Biochemist: The target is a bacterial chorismate mutase: MIRGIRGATTIPEDLASHILSETEKLVLAMAKENNIRPEDVASVVVSTTTDIAATFPAKAVRSIPEWTYVPVMCTHEMDVPGAITKCIRILMHVNTEKSQRDIHHVYLNEAMKLRPDLITSIT

The starting binder is a nanobody: EVQLVESGGGLVQPGGSLTLSCAASGFTLSDYLNAWYRQAPGKKRELVAYIDIDDIKGYMKSVKGRFTISRDNAKNSVYLQMNSLRAEDTAVYYCAAIQSDRLLFHWGQGTLVTVSS

Computed backbone of the complex, before any changes:
Amino acid sequence: MIRGIRGATTIPEDLASHILSETEKLVLAMAKENNIRPEDVASVVVSTTTDIAATFPAKAVRSIPEWTYVPVMCTHEMDVPGAITKCIRILMHVNTEKSQRDIHHVYLNEAMKLRPDLITSIT
Amino acid sequence: EVQLVESGGGLVQPGGSLTLSCAASGFTLSDYLNAWYRQAPGKKRELVAYIDIDDIKGYMKSVKGRFTISRDNAKNSVYLQMNSLRAEDTAVYYCAAIQSDRLLFHWGQGTLVTVSS
Repeated sequence: MIRGIRGATTIPEDLASHILSETEKLVLAMAKENNIRPEDVASVVVSTTTDIAATFPAKAVRSIPEWTYVPVMCTHEMDVPGAITKCIRILMHVNTEKSQRDIHHVYLNEAMKLRPDLITSIT
Repeated sequence: EVQLVESGGGLVQPGGSLTLSCAASGFTLSDYLNAWYRQAPGKKRELVAYIDIDDIKGYMKSVKGRFTISRDNAKNSVYLQMNSLRAEDTAVYYCAAIQSDRLLFHWGQGTLVTVSS
């Protein structure tokens, strides 16, 4: 059964090192929180806000051991006024037996402020 | 133009009460998740409470039972009723309007709450 997992994070500056490290941290957290093996990942779509341009975040995903064969695509978010800045978002499509409501979406760094409902549920 | 304006902050004694207000202009507040955050001196901005588009409310443990969030759609406003105030509640309080699926996050300018004798 196919499910979608959403994740988001932010970086402090548009630097390749930040983009790669935060993208890797986010994709690994999304897999861990949902007990997903790389073999069960059908695809990864990485989108960034338009103020991120220093490198391709997909490079971080494909460089993870065991993730070499996961198809990954990069895109940009729509440039809407008032949207959060320096944001990396991931949509991961996975094979899993989990129901839609049992999927844990992951929000890190300043992106946690987008989901107060997730913050209060863990505290 | 999109704007959130907080009001109702001030100096209050421990155990006292304040009501914070946040008025929105340029957009419909009830189309967003609405939240109160606070920032004490030298600390990171932290969540206090939220009310979502379906009127589901949540509170951080430190304020649960003392604070109440509410929304008045006719006034395009969100409120934070703060009771049994403590010194640790001293902070600048910020209103926020959020649509996470669109990455939208609007902040107000903040209102200062000081709890001291």

What is the site like?

Structural biologist: It includes the target's strand residues Arg6, Cys87 and Arg89, loop residues Glu77 and Gly82 to Ile84, and a largely helical stretch from Lys113 to Thr120. Numbering is sequential along each chain, without an antibody scheme. Every structure and effect on binding here is computed rather than measured.

Biochemist: True or false: swapping isoleucine 98 to phenylalanine and phenylalanine 105 to valine, in the binder's CDR3, weakens predicted binding.

Structural biologist: True, it does. Neither this variant nor the start can be placed reliably on the target, so contacts offer no explanation. The start remains the working design.

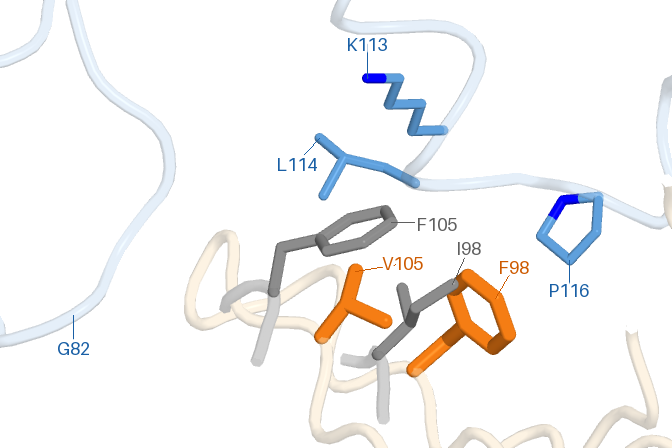
Isoleucine 98 to phenylalanine and phenylalanine 105 to valine near target Gly82, Leu114 and Pro116, with old side chains gray, new ones orange and target residues blue. The close-ups each come from a single predicted structure, whose polar contacts are dashed; some don't hold up in repeat predictions, and the text doesn't count them.

Biochemist: Does phenylalanine 105 to tyrosine help or hurt?

Structural biologist: It hurts predicted binding and is dropped. The binder's placement stays uncertain, leaving the added hydroxyl's role unclear.

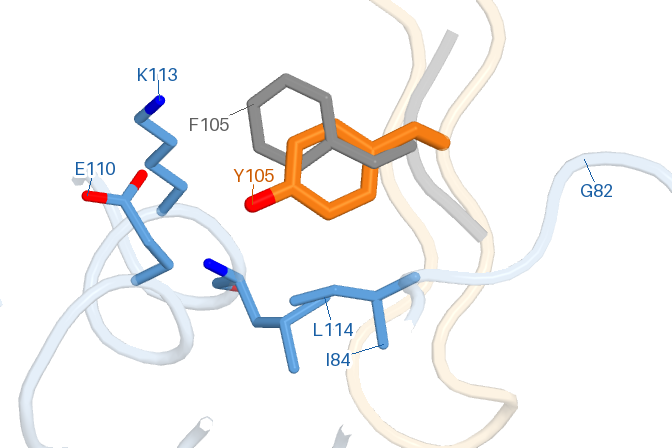
Phenylalanine 105 to tyrosine, with target Gly82, Ile84 and Lys113.

Biochemist: Do tyrosine 59 to phenylalanine in CDR2 and arginine 102 to proline in CDR3 favour binding or disfavour it?

Structural biologist: They disfavour it in the model, again without a trustworthy structure to say why. Neither is kept.

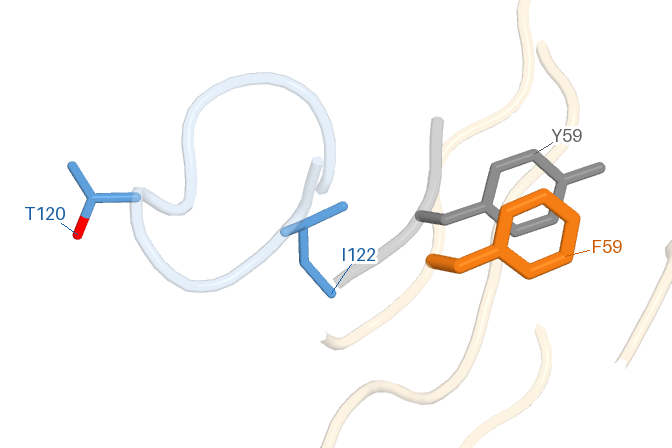
Tyrosine 59 to phenylalanine, with target Thr120 and Ile122.

Biochemist: What is the expected affinity change for phenylalanine 105 to leucine?

Structural biologist: A large increase, making this the working design. The binder now takes a defined position, with its Leu105 hydrogen-bonded to target Gly82, backbone to backbone. Since that bond needs no particular side chain, I infer that leucine fits better than an aromatic ring and lets the backbones meet.

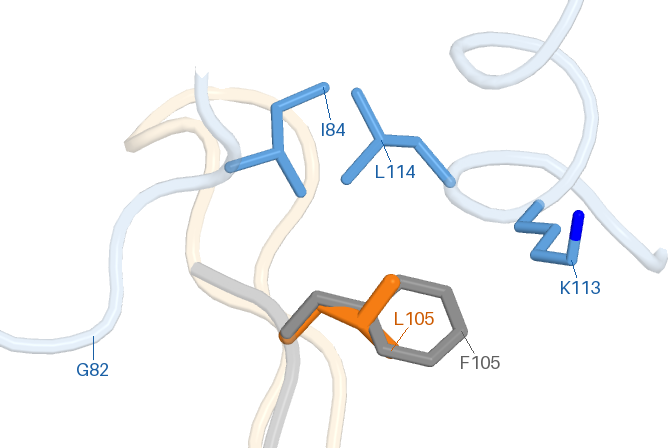
Phenylalanine 105 to leucine, with target Gly82, Ile84 and Leu114.

Biochemist: Weaker or stronger: the binder with serine 100 to proline and arginine 102 to histidine?

Structural biologist: Stronger, by prediction, and both are kept. Ser100 lay against target Leu114 and Arg115; proline retains Arg115. Position 102 grazes target Ala83 either way, while binder Met60 gains contact with target Ile119. Proline may stiffen CDR3, but neither swap can be credited alone.

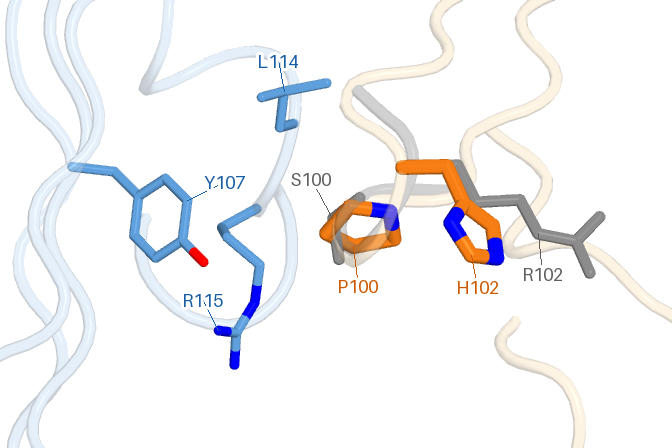
Serine 100 to proline and arginine 102 to histidine, with target Tyr107, Leu114 and Arg115.

Biochemist: True or false: leucine 104 to glutamine lowers predicted affinity.

Structural biologist: False; it is expected to bind about as well. Both residues rest against target Gly82, suggesting this CDR3 position tolerates a neutral polar group. Leucine stays.

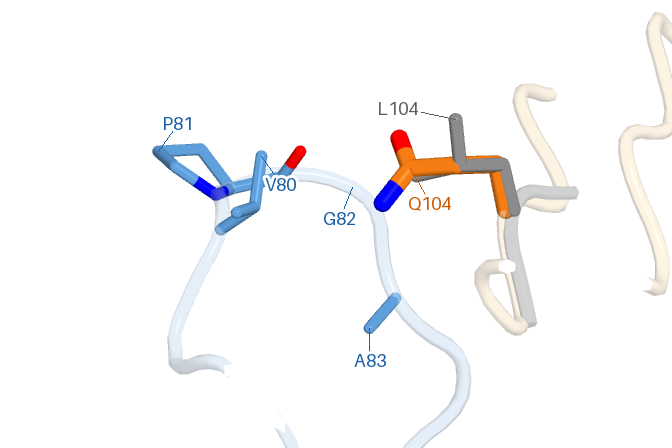
Leucine 104 to glutamine, with target Pro81, Gly82 and Ala83.

Biochemist: Do tyrosine 59 to lysine and proline 100 to isoleucine help or hurt?

Structural biologist: They hurt predicted binding badly. Tyr59 only brushed target Thr120, whereas lysine reaches Thr123 and forms a backbone bond with Ser121. Isoleucine adds target Tyr107 and Leu114, but binder Leu105 loses its contact with target Ile84 as Leu103 gains one. CDR3 may sit less comfortably, though the swaps' effects cannot be separated. Both are dropped.

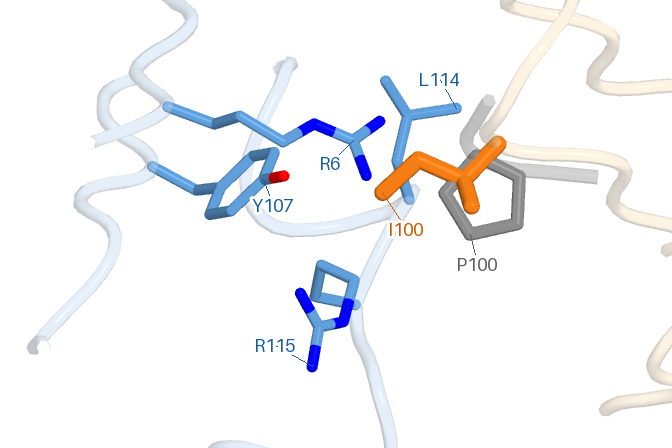
Proline 100 to isoleucine, with target Tyr107, Leu114 and Arg115.

Biochemist: Does tyrosine 50 to isoleucine, in CDR2, favour binding or disfavour it?

Structural biologist: It is predicted to disfavour it, so tyrosine stays. Both meet target Pro116, Asp117 and Thr120, and the variant even adds contacts elsewhere. Contacts don't explain the loss; perhaps a flat ring covers this helix better.

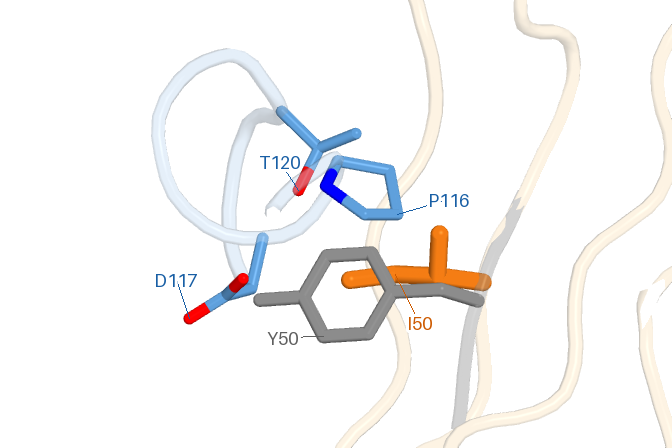
Tyrosine 50 to isoleucine, with target Pro116, Asp117 and Thr120.

Biochemist: What affinity change is expected for proline 100 to tyrosine with leucine 103 to tyrosine?

Structural biologist: A large decrease, so neither is kept. Leu103 nestled against target Glu77, Cys87 and Arg89, its backbone bonded to Ile84. Tyr103 loses Cys87 and that bond, while Tyr100 loses target Arg115 and finds no lasting partner. Binder Asp101 also loses its salt bridge to target Arg6 and its bond to Arg89. Together, the rings probably distort the loop.

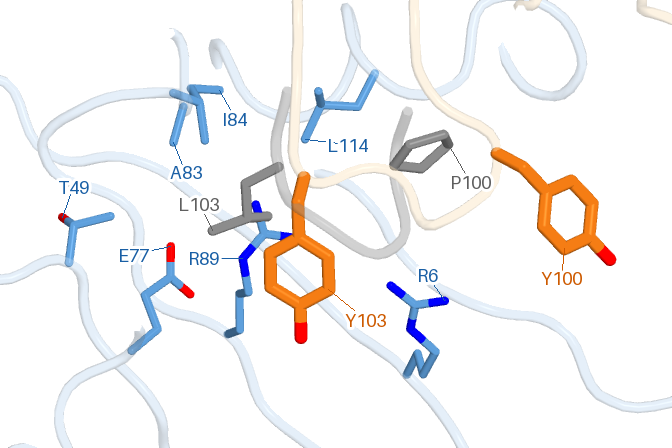
Proline 100 to tyrosine and leucine 103 to tyrosine, with target Arg6, Glu77, Ile84 and Arg89.

Biochemist: Weaker or stronger: histidine 102 to tyrosine?

Structural biologist: Stronger in the model, and it joins the working design. Histidine skimmed target Ala83; tyrosine skims Ala83 and Arg89. Such faint contacts don't really explain the gain.

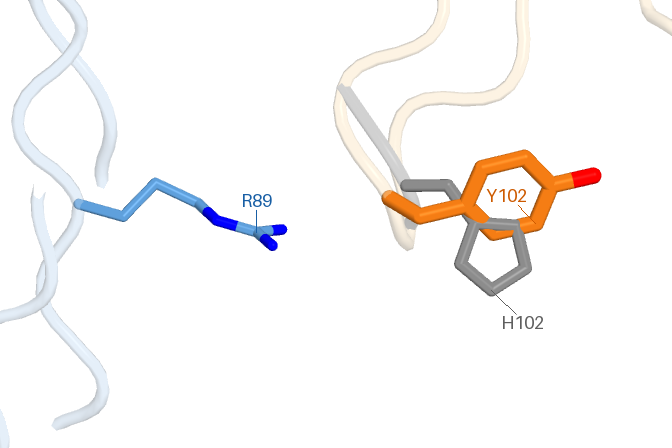
Histidine 102 to tyrosine, with target Arg89.

Biochemist: True or false: with leucine 103 to arginine, the binder is expected to bind less well.

Structural biologist: True, far less well, and leucine stays. The variant has no reliable placement. Leucine sat against target Glu77, Cys87 and Arg89, where a long, positive side chain may be crowded and repelled by Arg89 despite the nearby glutamate.

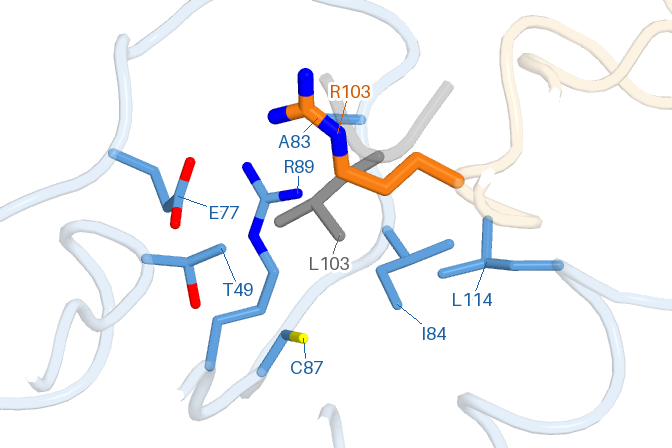
Leucine 103 to arginine, laid onto the earlier design's pose, with target Glu77, Cys87 and Arg89.

Biochemist: Does aspartate 101 to alanine help or hurt?

Structural biologist: It hurts predicted binding greatly. The hydrogen bond from this residue's backbone to target Arg89 survives, but the salt bridge with Arg6 disappears. That points to the charge pair as an anchor, and aspartate stays.

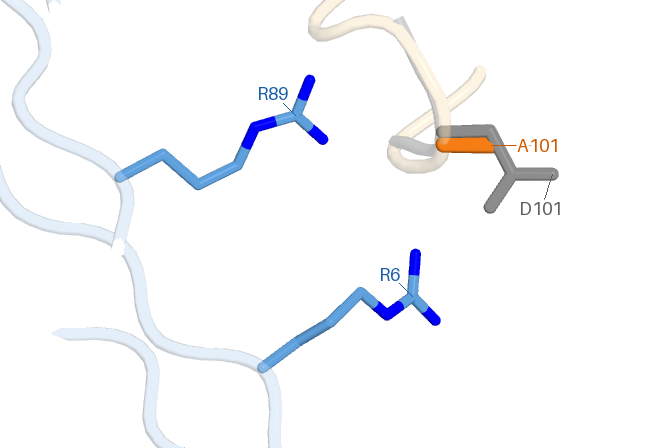
Aspartate 101 to alanine, with target Arg6 and Arg89.

Biochemist: Does leucine 104 to aspartate favour binding or disfavour it?

Structural biologist: It strongly disfavours it, by prediction, and is dropped. Aspartate hardly reaches target Gly82, where leucine rested, and binder Leu105 loses its backbone bond there. Since glutamine was tolerated, charge or shorter reach is a likelier cause than polarity.

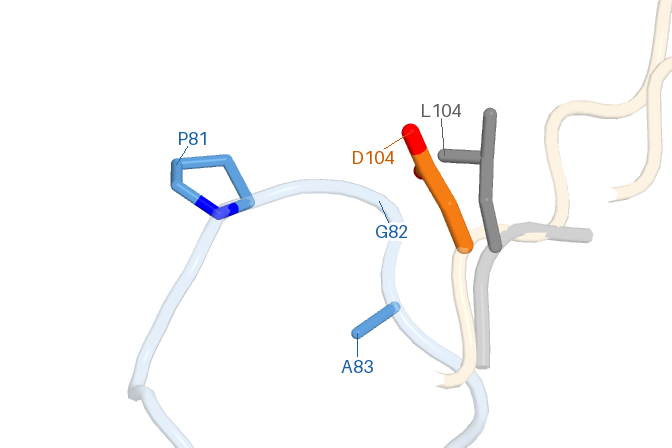
Leucine 104 to aspartate, with target Pro81, Gly82 and Ala83.

Biochemist: What is the expected affinity change for lysine 57 to isoleucine with glycine 58 to lysine, in CDR2?

Structural biologist: A decrease, so both are dropped. Position 57 has no stable target partner either way. Gly58 grazed target Thr120, while lysine lies against Ile122 and Thr123. Binder Tyr50 and Met60 lose target Thr120, and Met60 also loses target Ile119. Contact shifts toward the target's tail, apparently a poor trade.

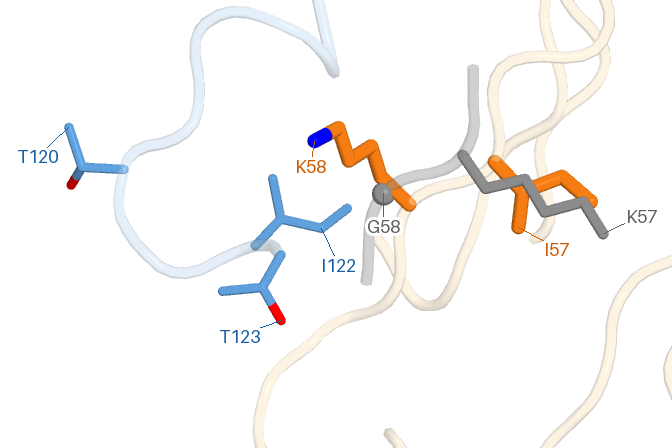
Lysine 57 to isoleucine and glycine 58 to lysine, with target Thr120, Ile122 and Thr123.

Biochemist: Weaker or stronger: leucine 33 to tyrosine, in CDR1, with leucine 105 to tryptophan?

Structural biologist: Much weaker in the model, so both leucines stay. Tyr33 keeps target Pro116 and adds Asp117. Trp105 keeps target Ile84 and adds Lys113 and Leu114, but forfeits the Gly82 backbone bond. Bulk may displace the loop, though either swap could be responsible.

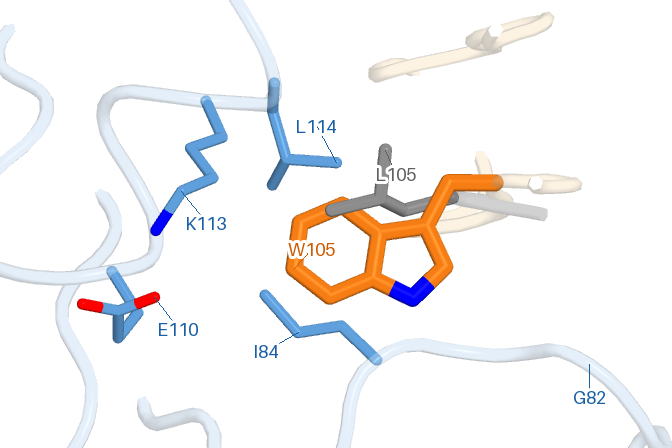
Leucine 105 to tryptophan, with target Gly82, Ile84, Lys113 and Leu114.

Biochemist: True or false: glycine 58 to threonine weakens predicted binding.

Structural biologist: True, and glycine stays. Threonine presses on target Thr120, which glycine only brushed, but binder Met60 loses that contact. As with lysine, a side chain here may disturb how its neighbours meet the helix.

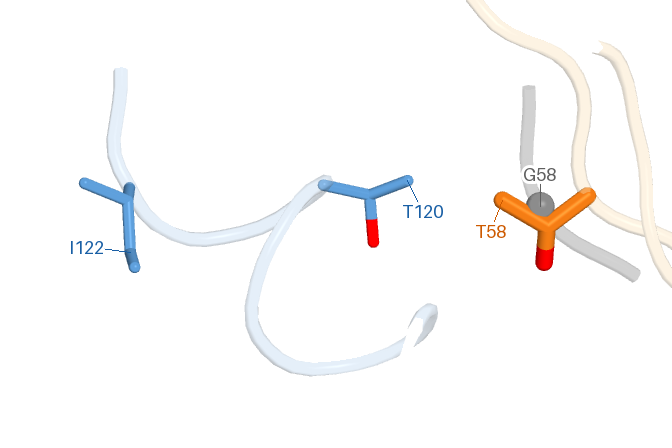
Glycine 58 to threonine, with target Thr120 and Ile122.

Biochemist: Do leucine 103 to glutamine and leucine 105 to tryptophan help or hurt?

Structural biologist: They hurt predicted binding severely and are dropped. Glutamine hydrogen-bonds to target Glu77 and Arg89 but gives up leucine's contact with Cys87. Tryptophan again adds target Lys113 and Leu114, this time keeping the Gly82 bond. Binder Pro100 loses its backbone bond to target Arg89. The new bonds may not repay burying a polar group, but neither swap is isolated.

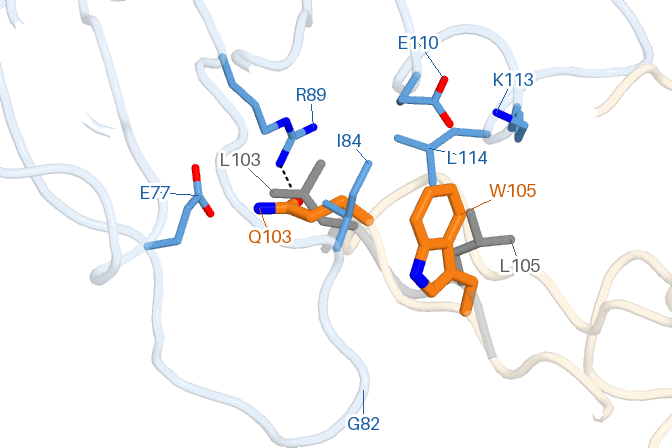
Leucine 103 to glutamine and leucine 105 to tryptophan, with target Glu77, Gly82, Arg89 and Leu114.

Biochemist: Which design is best overall?

Structural biologist: The one combining serine 100 to proline, arginine 102 to tyrosine and phenylalanine 105 to leucine, predicted to bind far better than the start: EVQLVESGGGLVQPGGSLTLSCAASGFTLSDYLNAWYRQAPGKKRELVAYIDIDDIKGYMKSVKGRFTISRDNAKNSVYLQMNSLRAEDTAVYYCAAIQPDYLLLHWGQGTLVTVSS

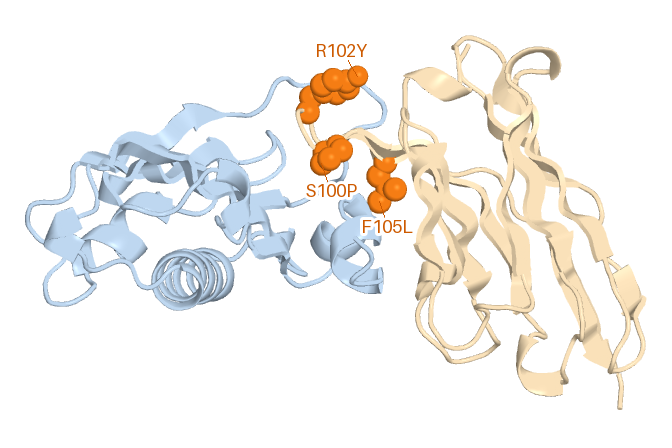
The final complex, with the target pale blue, the binder pale orange and side chains differing from the start as orange spheres.

Biochemist: What does this target want from a binder?

Structural biologist: The predictions favour a CDR3 with a negative charge at 101 facing target Arg6, and medium-sized aliphatic side chains at 103 and 105. Leucine serves at both, with backbone bonds to target Ile84 and Gly82 respectively. They also favour tyrosine at 102 and an uncharged residue at 104, while proline at 100 is supported only through paired swaps.

Against the target's helical stretch, the favoured design places binder Tyr50, Leu33, Leu47 and Ile98 around target Pro116, binder Met60 on target Ile119 and Thr120, and binder Tyr37 and Trp107 on target Lys113. The predictions favour keeping the ring at binder position 50 and glycine at 58. They argue against arginine at 103, aspartate at 104, aromatic rings at 105, and extra contacts bought at the cost of the salt bridge or backbone bonds.